# Editing a minibinder against an archaeal WYL domain-containing protein

The target is a WYL domain-containing protein from Archaea.

Target sequence: MVSLTKAEKDKLKEILTKSKDKEAKEIIKKIDNEKKLKYAYYKKDIKAFLRQAFKEKKKVKIRYYSLSSDEIKWRTVSIYQLGSDFIIAYCHLRNEERTFVTDRISQAAILDESYKIPNG

Starting binder sequence: GGEFELYEEQYTSPFERRAWRRYRRRMRRYERRMRRLFFEAEEVEDQPDAKSGKARKRKRELRRQIRQLDERMREARRNFMEEIERLRRRQQ

Here is the predicted structure of the unmutated complex.
Amino acid sequence: MVSLTKAEKDKLKEILTKSKDKEAKEIIKKIDNEKKLKYAYYKKDIKAFLRQAFKEKKKVKIRYYSLSSDEIKWRTVSIYQLGSDFIIAYCHLRNEERTFVTDRISQAAILDESYKIPNG
Amino acid sequence: GGEFELYEEQYTSPFERRAWRRYRRRMRRYERRMRRLFFEAEEVEDQPDAKSGKARKRKRELRRQIRQLDERMREARRNFMEEIERLRRRQQ
């Protein structure tokens, strides 16, 4: 996965601002929202963000290492349960519930999007 | 907050250190089992047939075991903390 630099993001927004494509405004908004996210990098802060997101029912963007696939991926999750060293969450990348081991989360950011926990 | 019980140095009385050692032995056994459950759950979740009925049933069972073990670990921690508090009141 390649992250864009500030200069690249600024150039992309310049191009999109000139576009008449109706999706251009939403893409610019996504670029701007990414810049505003506050990321947690240390284990203590990541755990605090997970607790806060669960309390407020806000989605969380996590950088997660999957041991079985040996891959690191960003995932947006809706937390259903907080354990001491794990979470059970709906993974929007896979569209299903998954178990995430907290120690394998290297970064986390709380998103503005809310979610609801299913009743059954 | 949840890591202060990892260091024996916080427990200066012989009674407290014995309680801490018993607690740590029990928690190490639980931690080993939990790591095995996490690994098995991830293996099921990362397989190509992860959304099959068989895989979902297996995942539900593994998650039930993980939740049950996590509750036992939290209870053991609460019991240990209460024991330390009781021992400290006796030593006043």

All structures and outcomes here are computed predictions, and none has been measured in an experiment.

Step 1. What does F38->Y/E42->A do in the binder's first helix? Result: It is predicted to weaken binding greatly, and the starting design remains the running best. Binder F38 rests against target F86, T99 and V101, while binder E42 forms a salt bridge with target R104 and hydrogen bonds to target S66 and the L67 backbone. Alanine cannot make those bonds, and tyrosine brings a hydroxyl to a largely nonpolar patch. Either could matter, but the variant cannot be placed reliably, so its contacts are unknown.

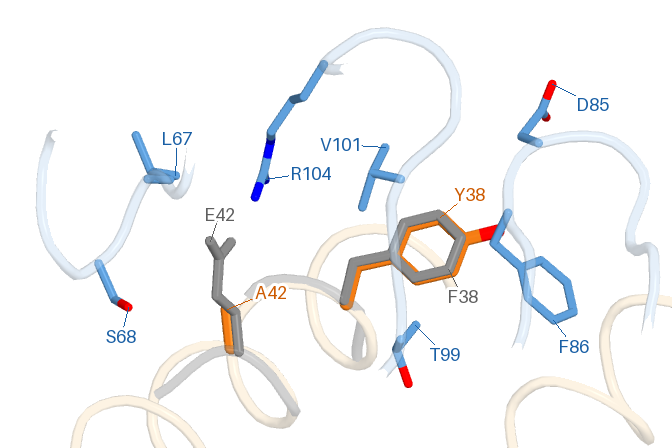
F38->Y/E42->A overlaid on the earlier pose near target L67, F86, V101 and R104, with old side chains gray, new ones orange and target residues blue. These views use one predicted model apiece and draw its polar contacts as dashes; the discussion ignores those that don't recur across predictions.

Step 2. How does A41->G/D70->A, one edit in each helix, fare? Result: It ranks far lower. Binder A41 only grazes target T99, whereas binder D70 hydrogen bonds to the side chain and backbone of target S84 and lies against target F86. The variant has no dependable placement. Losing the bonds to S84 is a plausible cause, though glycine may also loosen the first helix.

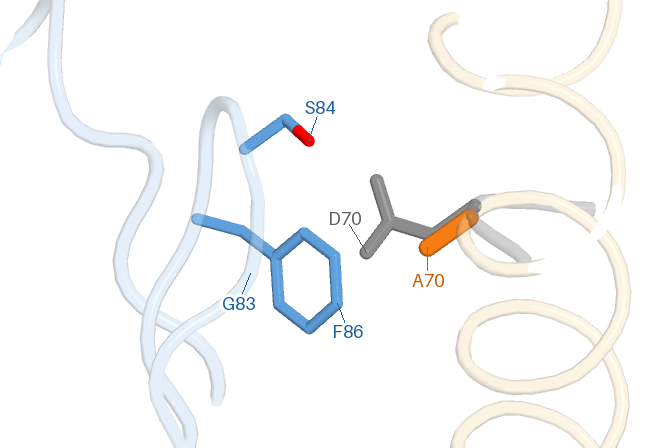
D70->A overlaid on the earlier pose beside target G83, S84 and F86.

Step 3. What happens with F38->Y/E42->L? Result: The pair is predicted to be very damaging, and its position on the target is uncertain. Leucine is closer to glutamate in size than alanine is, but it has no carboxylate to offer target S66 and R104. Extra bulk at binder position 42 therefore does not rescue a design carrying Y38.

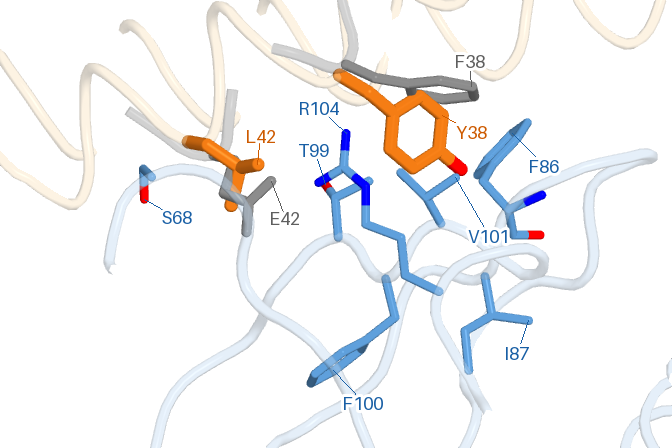
F38->Y/E42->L overlaid on the earlier pose, with target S68, F86, T99, V101 and R104.

Step 4. How does E42->L/K51->R, which leaves binder F38 in place, compare? Result: This is a large predicted loss, with no trustworthy bound structure. In the running best, binder loop residue K51 hydrogen bonds to the backbone of target R94 and leans on target E96. Arginine preserves its charge, so removal of the E42 carboxylate seems the likelier cause, although neither edit is tested alone.

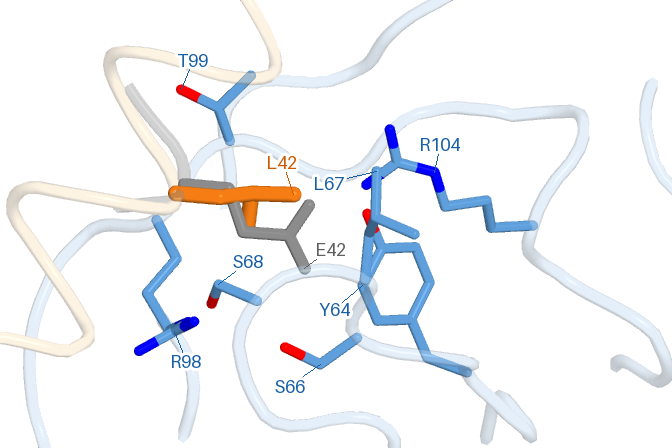
E42->L overlaid on the earlier pose among target S66, L67, S68 and R104.

Step 5. What follows from E42->Y/R63->D? Result: It is predicted to destabilize the complex severely. Binder R63 lies along target I88, forms a salt bridge with target E97, and hydrogen bonds to the E97 backbone and target T99. A short, negative aspartate would probably repel E97, while tyrosine cannot replace the charge facing target R104. These are inferences from the old contacts, since the new ones cannot be assigned.

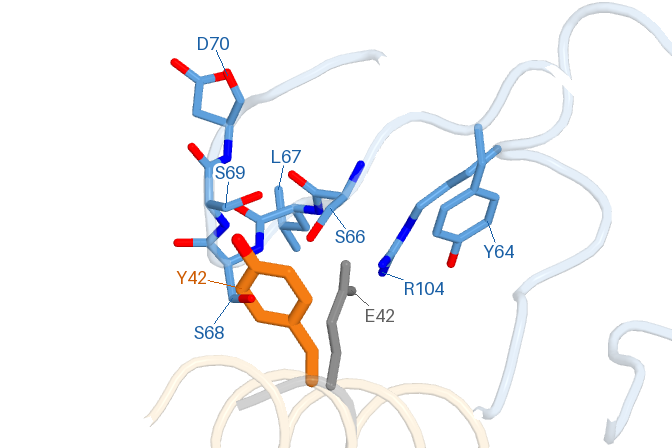
E42->Y overlaid on the earlier pose near target Y64, S66, S68 and R104.

Step 6. What is the effect of E43->R/R67->L? Result: It is predicted to strengthen binding, and both edits enter the running best. Binder position 43 only brushes target S68, before and after. Binder R67 scarcely reaches target Q81, but leucine in its place settles against target Q81, F86 and I88. Covering this mostly nonpolar patch probably explains the gain, though the charge reversal at position 43 may contribute.

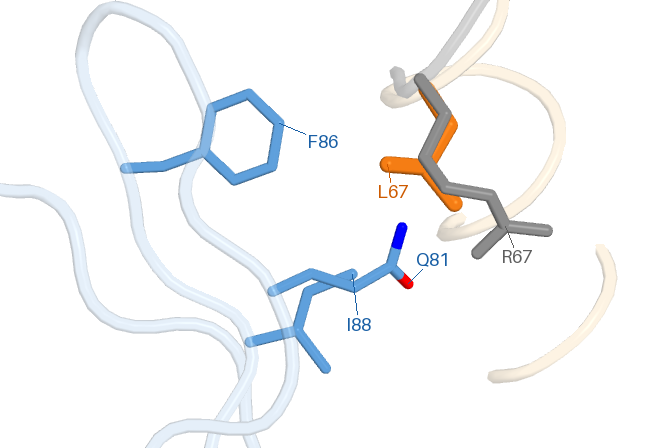
R67->L beside target Q81, F86 and I88.

Step 7. What does L67->F do at that same binder position? Result: The edit is predicted to be advantageous and is carried forward. Phenylalanine meets the same target residues, Q81, F86 and I88, and its broad ring may cover them more fully. Elsewhere, binder E45 gains a hydrogen bond to target T99 and binder D70 gains packing with target S84, while binder D46 loses its hydrogen bond to target S66.

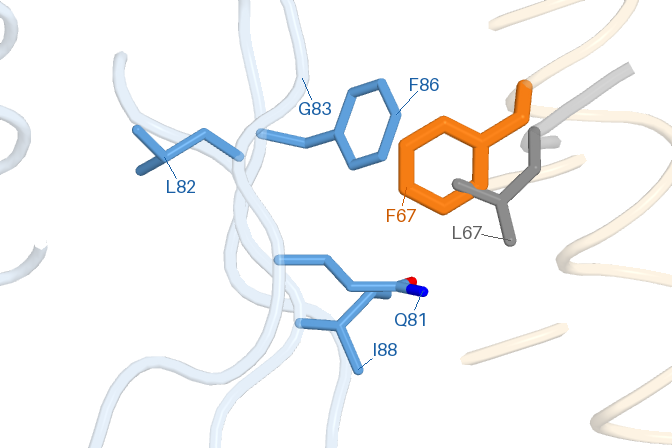
L67->F with target Q81, L82, F86 and I88.

Step 8. How does R56->K/R74->Q in the second helix fare? Result: It ranks lower and is not kept. Binder R56 has a salt bridge with target E96 that lysine does not maintain. Glutamine at binder position 74 still hydrogen bonds to target S84, although binder D70 no longer sits snugly against that serine. Changes at either site could account for the loss.

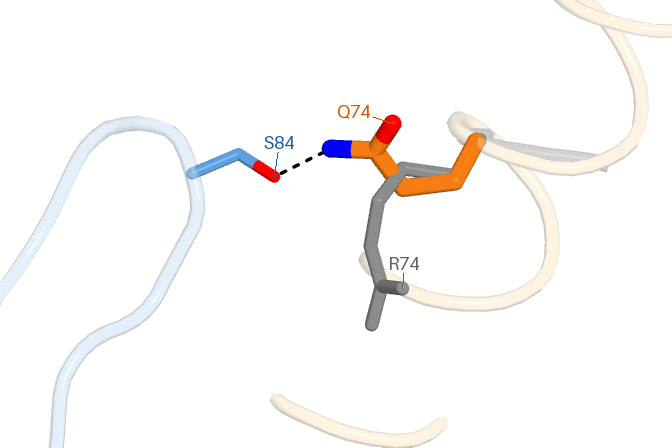
R74->Q beside target S84.

Step 9. What happens with E3->A, near the binder's N terminus? Result: It is predicted to weaken binding greatly. Binder E3 has no lasting contact with the target, and alanine only skims target D85. Meanwhile, binder E42 gains a hydrogen bond to target Y64 but loses one to target S66, along with its packing against target L67 and S68. That rearrangement may underlie the loss, but the local contacts do not explain why it occurs.

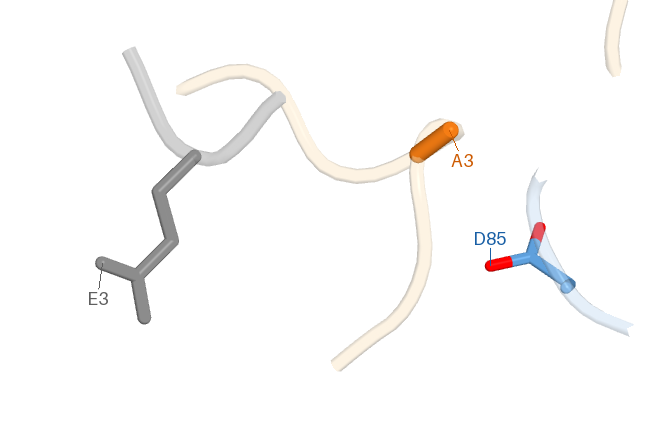
E3->A near target D85, with the old binder overlaid on the new pose.

Step 10. What does L62->I do in the second helix? Result: It is predicted to be tolerated, ranking about level with the running best, which stays as it is. Neither side chain makes steady contact with the target, so exchanging these similar nonpolar residues probably leaves the interface undisturbed.

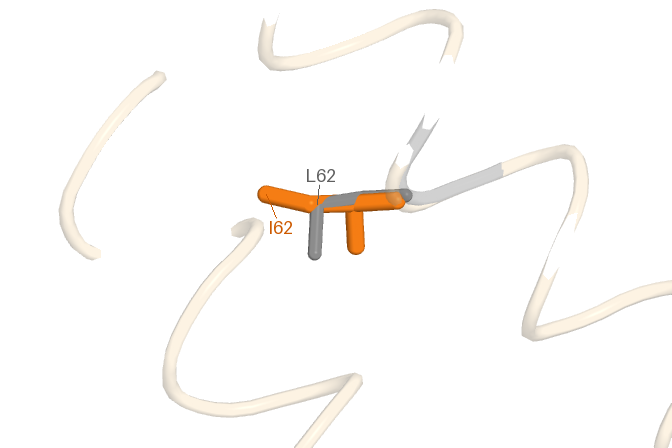
L62->I, with no target residue near enough to be drawn.

Step 11. How does F67->K/R74->Q compare? Result: The outcome is a large predicted loss. Binder F67 covers target Q81, F86 and I88, whereas lysine makes only glancing contact with Q81. As in step 8, binder Q74 keeps the hydrogen bond to target S84 and binder D70 loses packing there. The steeper fall here suggests that a charged side chain is a poor substitute for the ring on this patch.

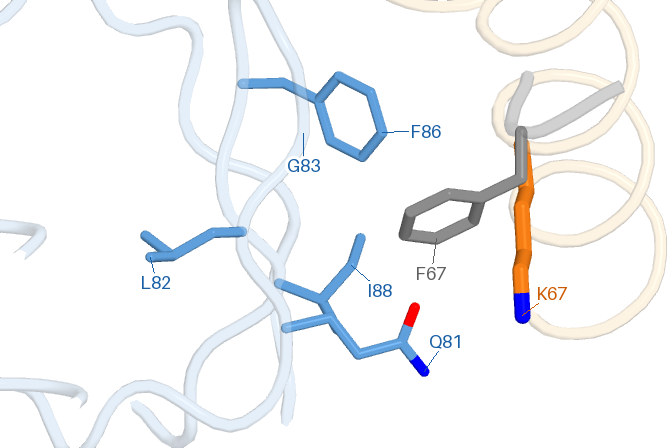
F67->K beside target Q81, F86 and I88.

Step 12. What is the effect of R56->Y alone? Result: Predicted binding is essentially unchanged, and the edit is not kept. The salt bridge to target E96 disappears, and tyrosine finds no regular partner on the target. The bridge thus appears dispensable, which shifts suspicion in step 8 toward R74->Q without proving it responsible.

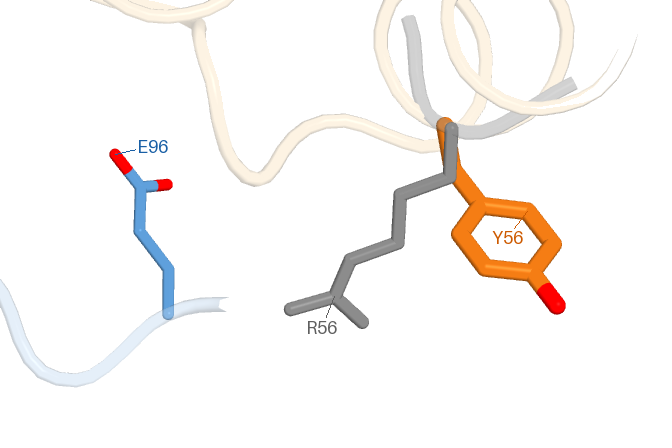
R56->Y near target E96.

Step 13. What follows from E42->T/D70->N, which swaps two acids for neutral polar residues? Result: It is predicted to be highly damaging, and no reliable bound arrangement emerges. In the running best, binder E42 bonds to target S66, S68 and the L67 and S68 backbones, and pairs with target R104. Threonine is probably too short for this network and lacks the charge. Asparagine keeps the shape of binder D70 but turns an acceptor into a donor, which may suit target S84 less well.

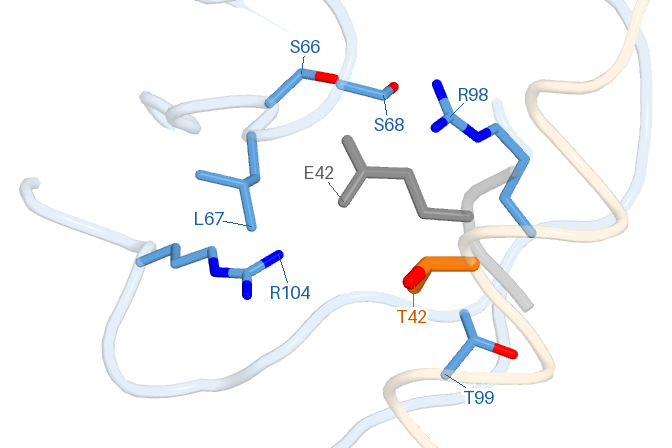
E42->T among target S66, L67, S68 and R104.

Step 14. How does I66->F in the second helix fare? Result: This single edit is predicted to destabilize the complex strongly. Binder I66 nestles against target F86, which binder F38, F67 and D70 also touch. Another rigid ring may overcrowd that space, although the variant's placement is too uncertain to show a clash.

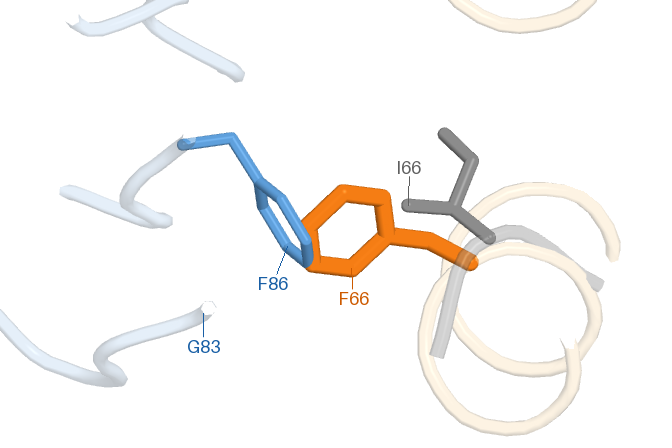
I66->F overlaid on the earlier pose beside target G83 and F86.

Step 15. What does A50->V do in the binder loop between the helices? Result: It ranks about the same, so the running best keeps alanine. Valine turns a marginal contact with target E96 into closer packing, and binder K51 gains a salt bridge with the same glutamate. As in step 12, contacts with E96 seem to have little influence on the outcome.

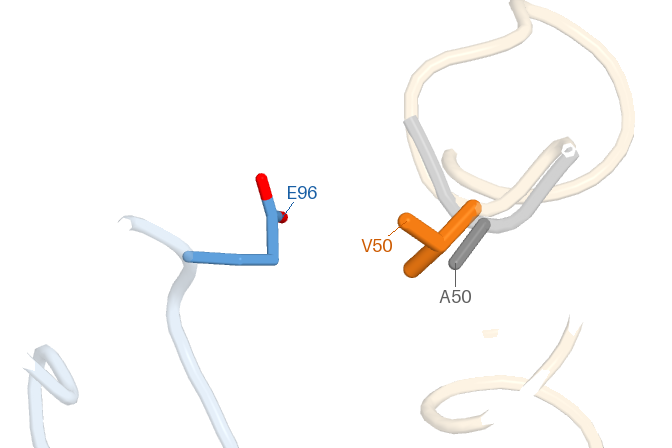
A50->V beside target E96.

Step 16. What happens with R63->G/F67->M? Result: Binding is predicted to weaken sharply. Glycine gives up the contacts of binder R63 with target I88 and E97, and methionine keeps target F86 but no longer reaches target Q81 or I88. Binder E45 also loses a hydrogen bond to target T99, and binder D70 its packing with target S84. Both edits withdraw contact from I88, so they may share the blame.

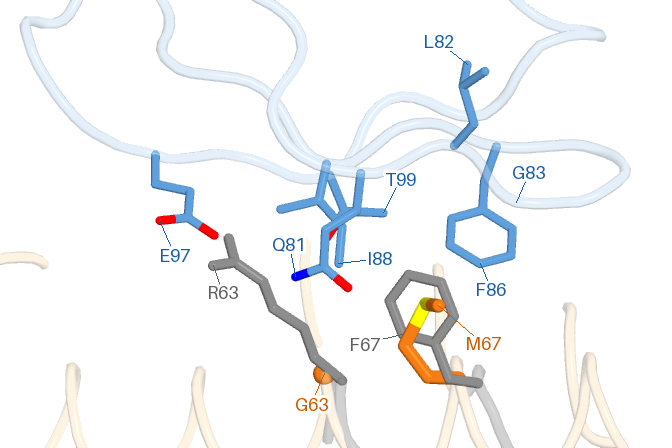
R63->G/F67->M with target Q81, F86, I88, E97 and T99.

Step 17. How does F38->Y/F39->E, which leaves binder E42 intact, compare? Result: It ranks far lower and cannot be positioned with confidence. Binder F39 has no persistent target contact in the running best, while binder F38 still sits against target F86, T99 and V101. Every variant with Y38 has fared badly, suggesting that its hydroxyl fits poorly. However, that edit always has a companion, and the new charge at position 39 could also be harmful.

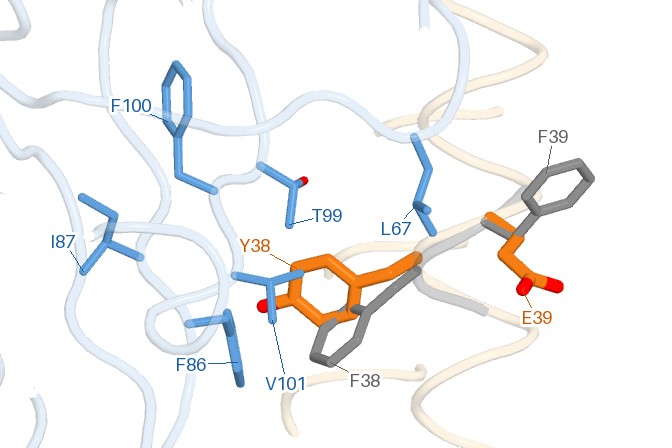
F38->Y/F39->E overlaid on the earlier pose near target L67, F86, T99 and V101.

Step 18. What is the effect of R56->K/D70->T? Result: A large loss is predicted, and the new contacts are uncertain. Since the bridge from binder R56 to target E96 appears dispensable, D70->T is the stronger suspect. Threonine is neutral, branches close to the backbone and probably cannot reproduce aspartate's hydrogen bonds to target S84.

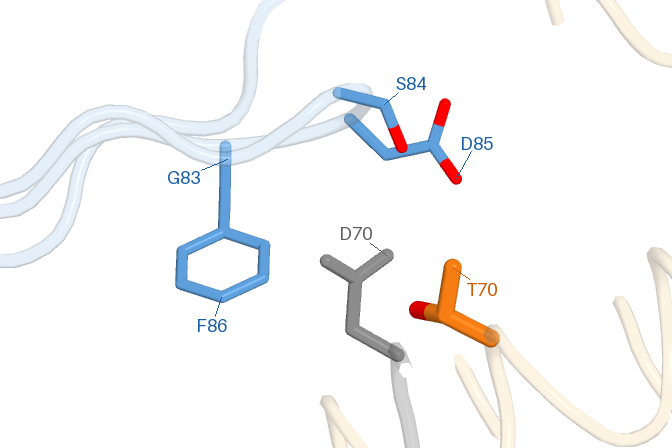
D70->T beside target G83, S84, D85 and F86.

Step 19. What does I66->M/E71->A do in the second helix? Result: It is predicted to stabilize the complex and becomes the running best. Methionine keeps the contact with target F86 and extends to target T99, which binder F38 gives up, while binder F67 gains contact with target L82. A flexible, unbranched chain may fit where the ring of step 14 does not. Binder position 71 has no steady target contact in either form, but an indirect benefit from helix-favoring alanine remains possible.

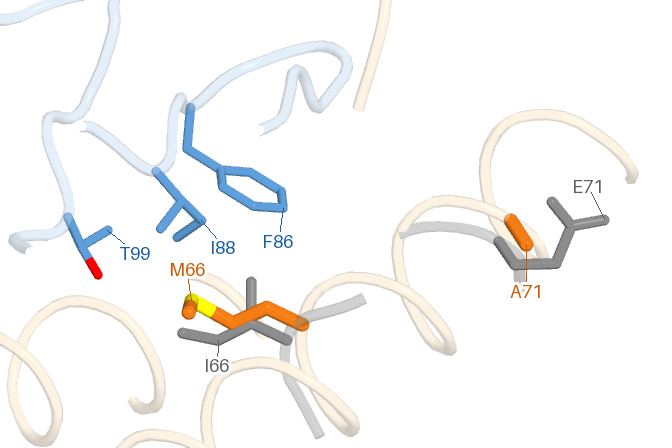
I66->M/E71->A with target F86, I88 and T99.

The overall best design carries E43->R/I66->M/R67->F/E71->A. It ranks far higher than the start, and its interface is predicted with confidence.

Final binder sequence: GGEFELYEEQYTSPFERRAWRRYRRRMRRYERRMRRLFFEAERVEDQPDAKSGKARKRKRELRRQMFQLDARMREARRNFMEEIERLRRRQQ

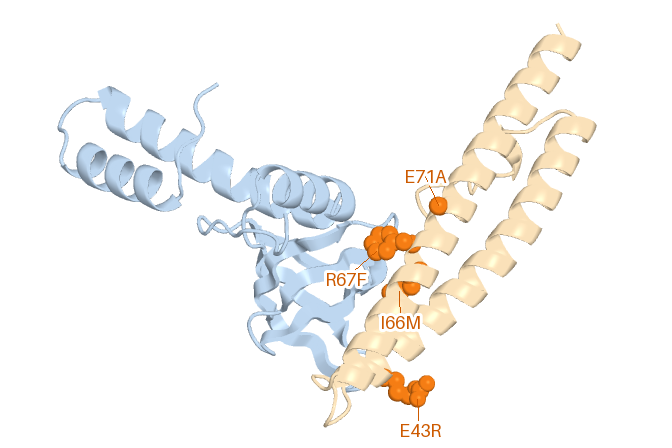
The whole final complex, with the target pale blue, the binder pale orange and side chains that differ from the start as orange spheres.

Against this target, the predictions favor close nonpolar packing around target F86 and I88. That means phenylalanine at binder position 38, beside target F86 and V101, methionine at 66, spanning target F86 and T99, and phenylalanine at 67, covering target Q81, L82, F86 and I88. Binder M34 also touches F86. The preference for phenylalanine over leucine at 67 is the one gain traced to a single edit.

Around this patch, the predictions favor keeping the binder's charged anchors: E42 for target S66, L67, S68 and R104, D70 for target S84, and R63 for target E97 and I88. The evidence for each comes from paired edits. Binder E45 also bonds to target T99, and binder D46 pairs with target R94 and R98, though neither is tested by an edit.

The predictions disfavor phenylalanine at binder position 66, as well as designs that remove those anchors, place a positive charge at 67 or carry tyrosine at 38. Adding contacts to target E96 brings no clear predicted benefit. Positions outside the interface still need checking, since L62->I is predicted to be tolerated while E3->A is predicted to be very damaging.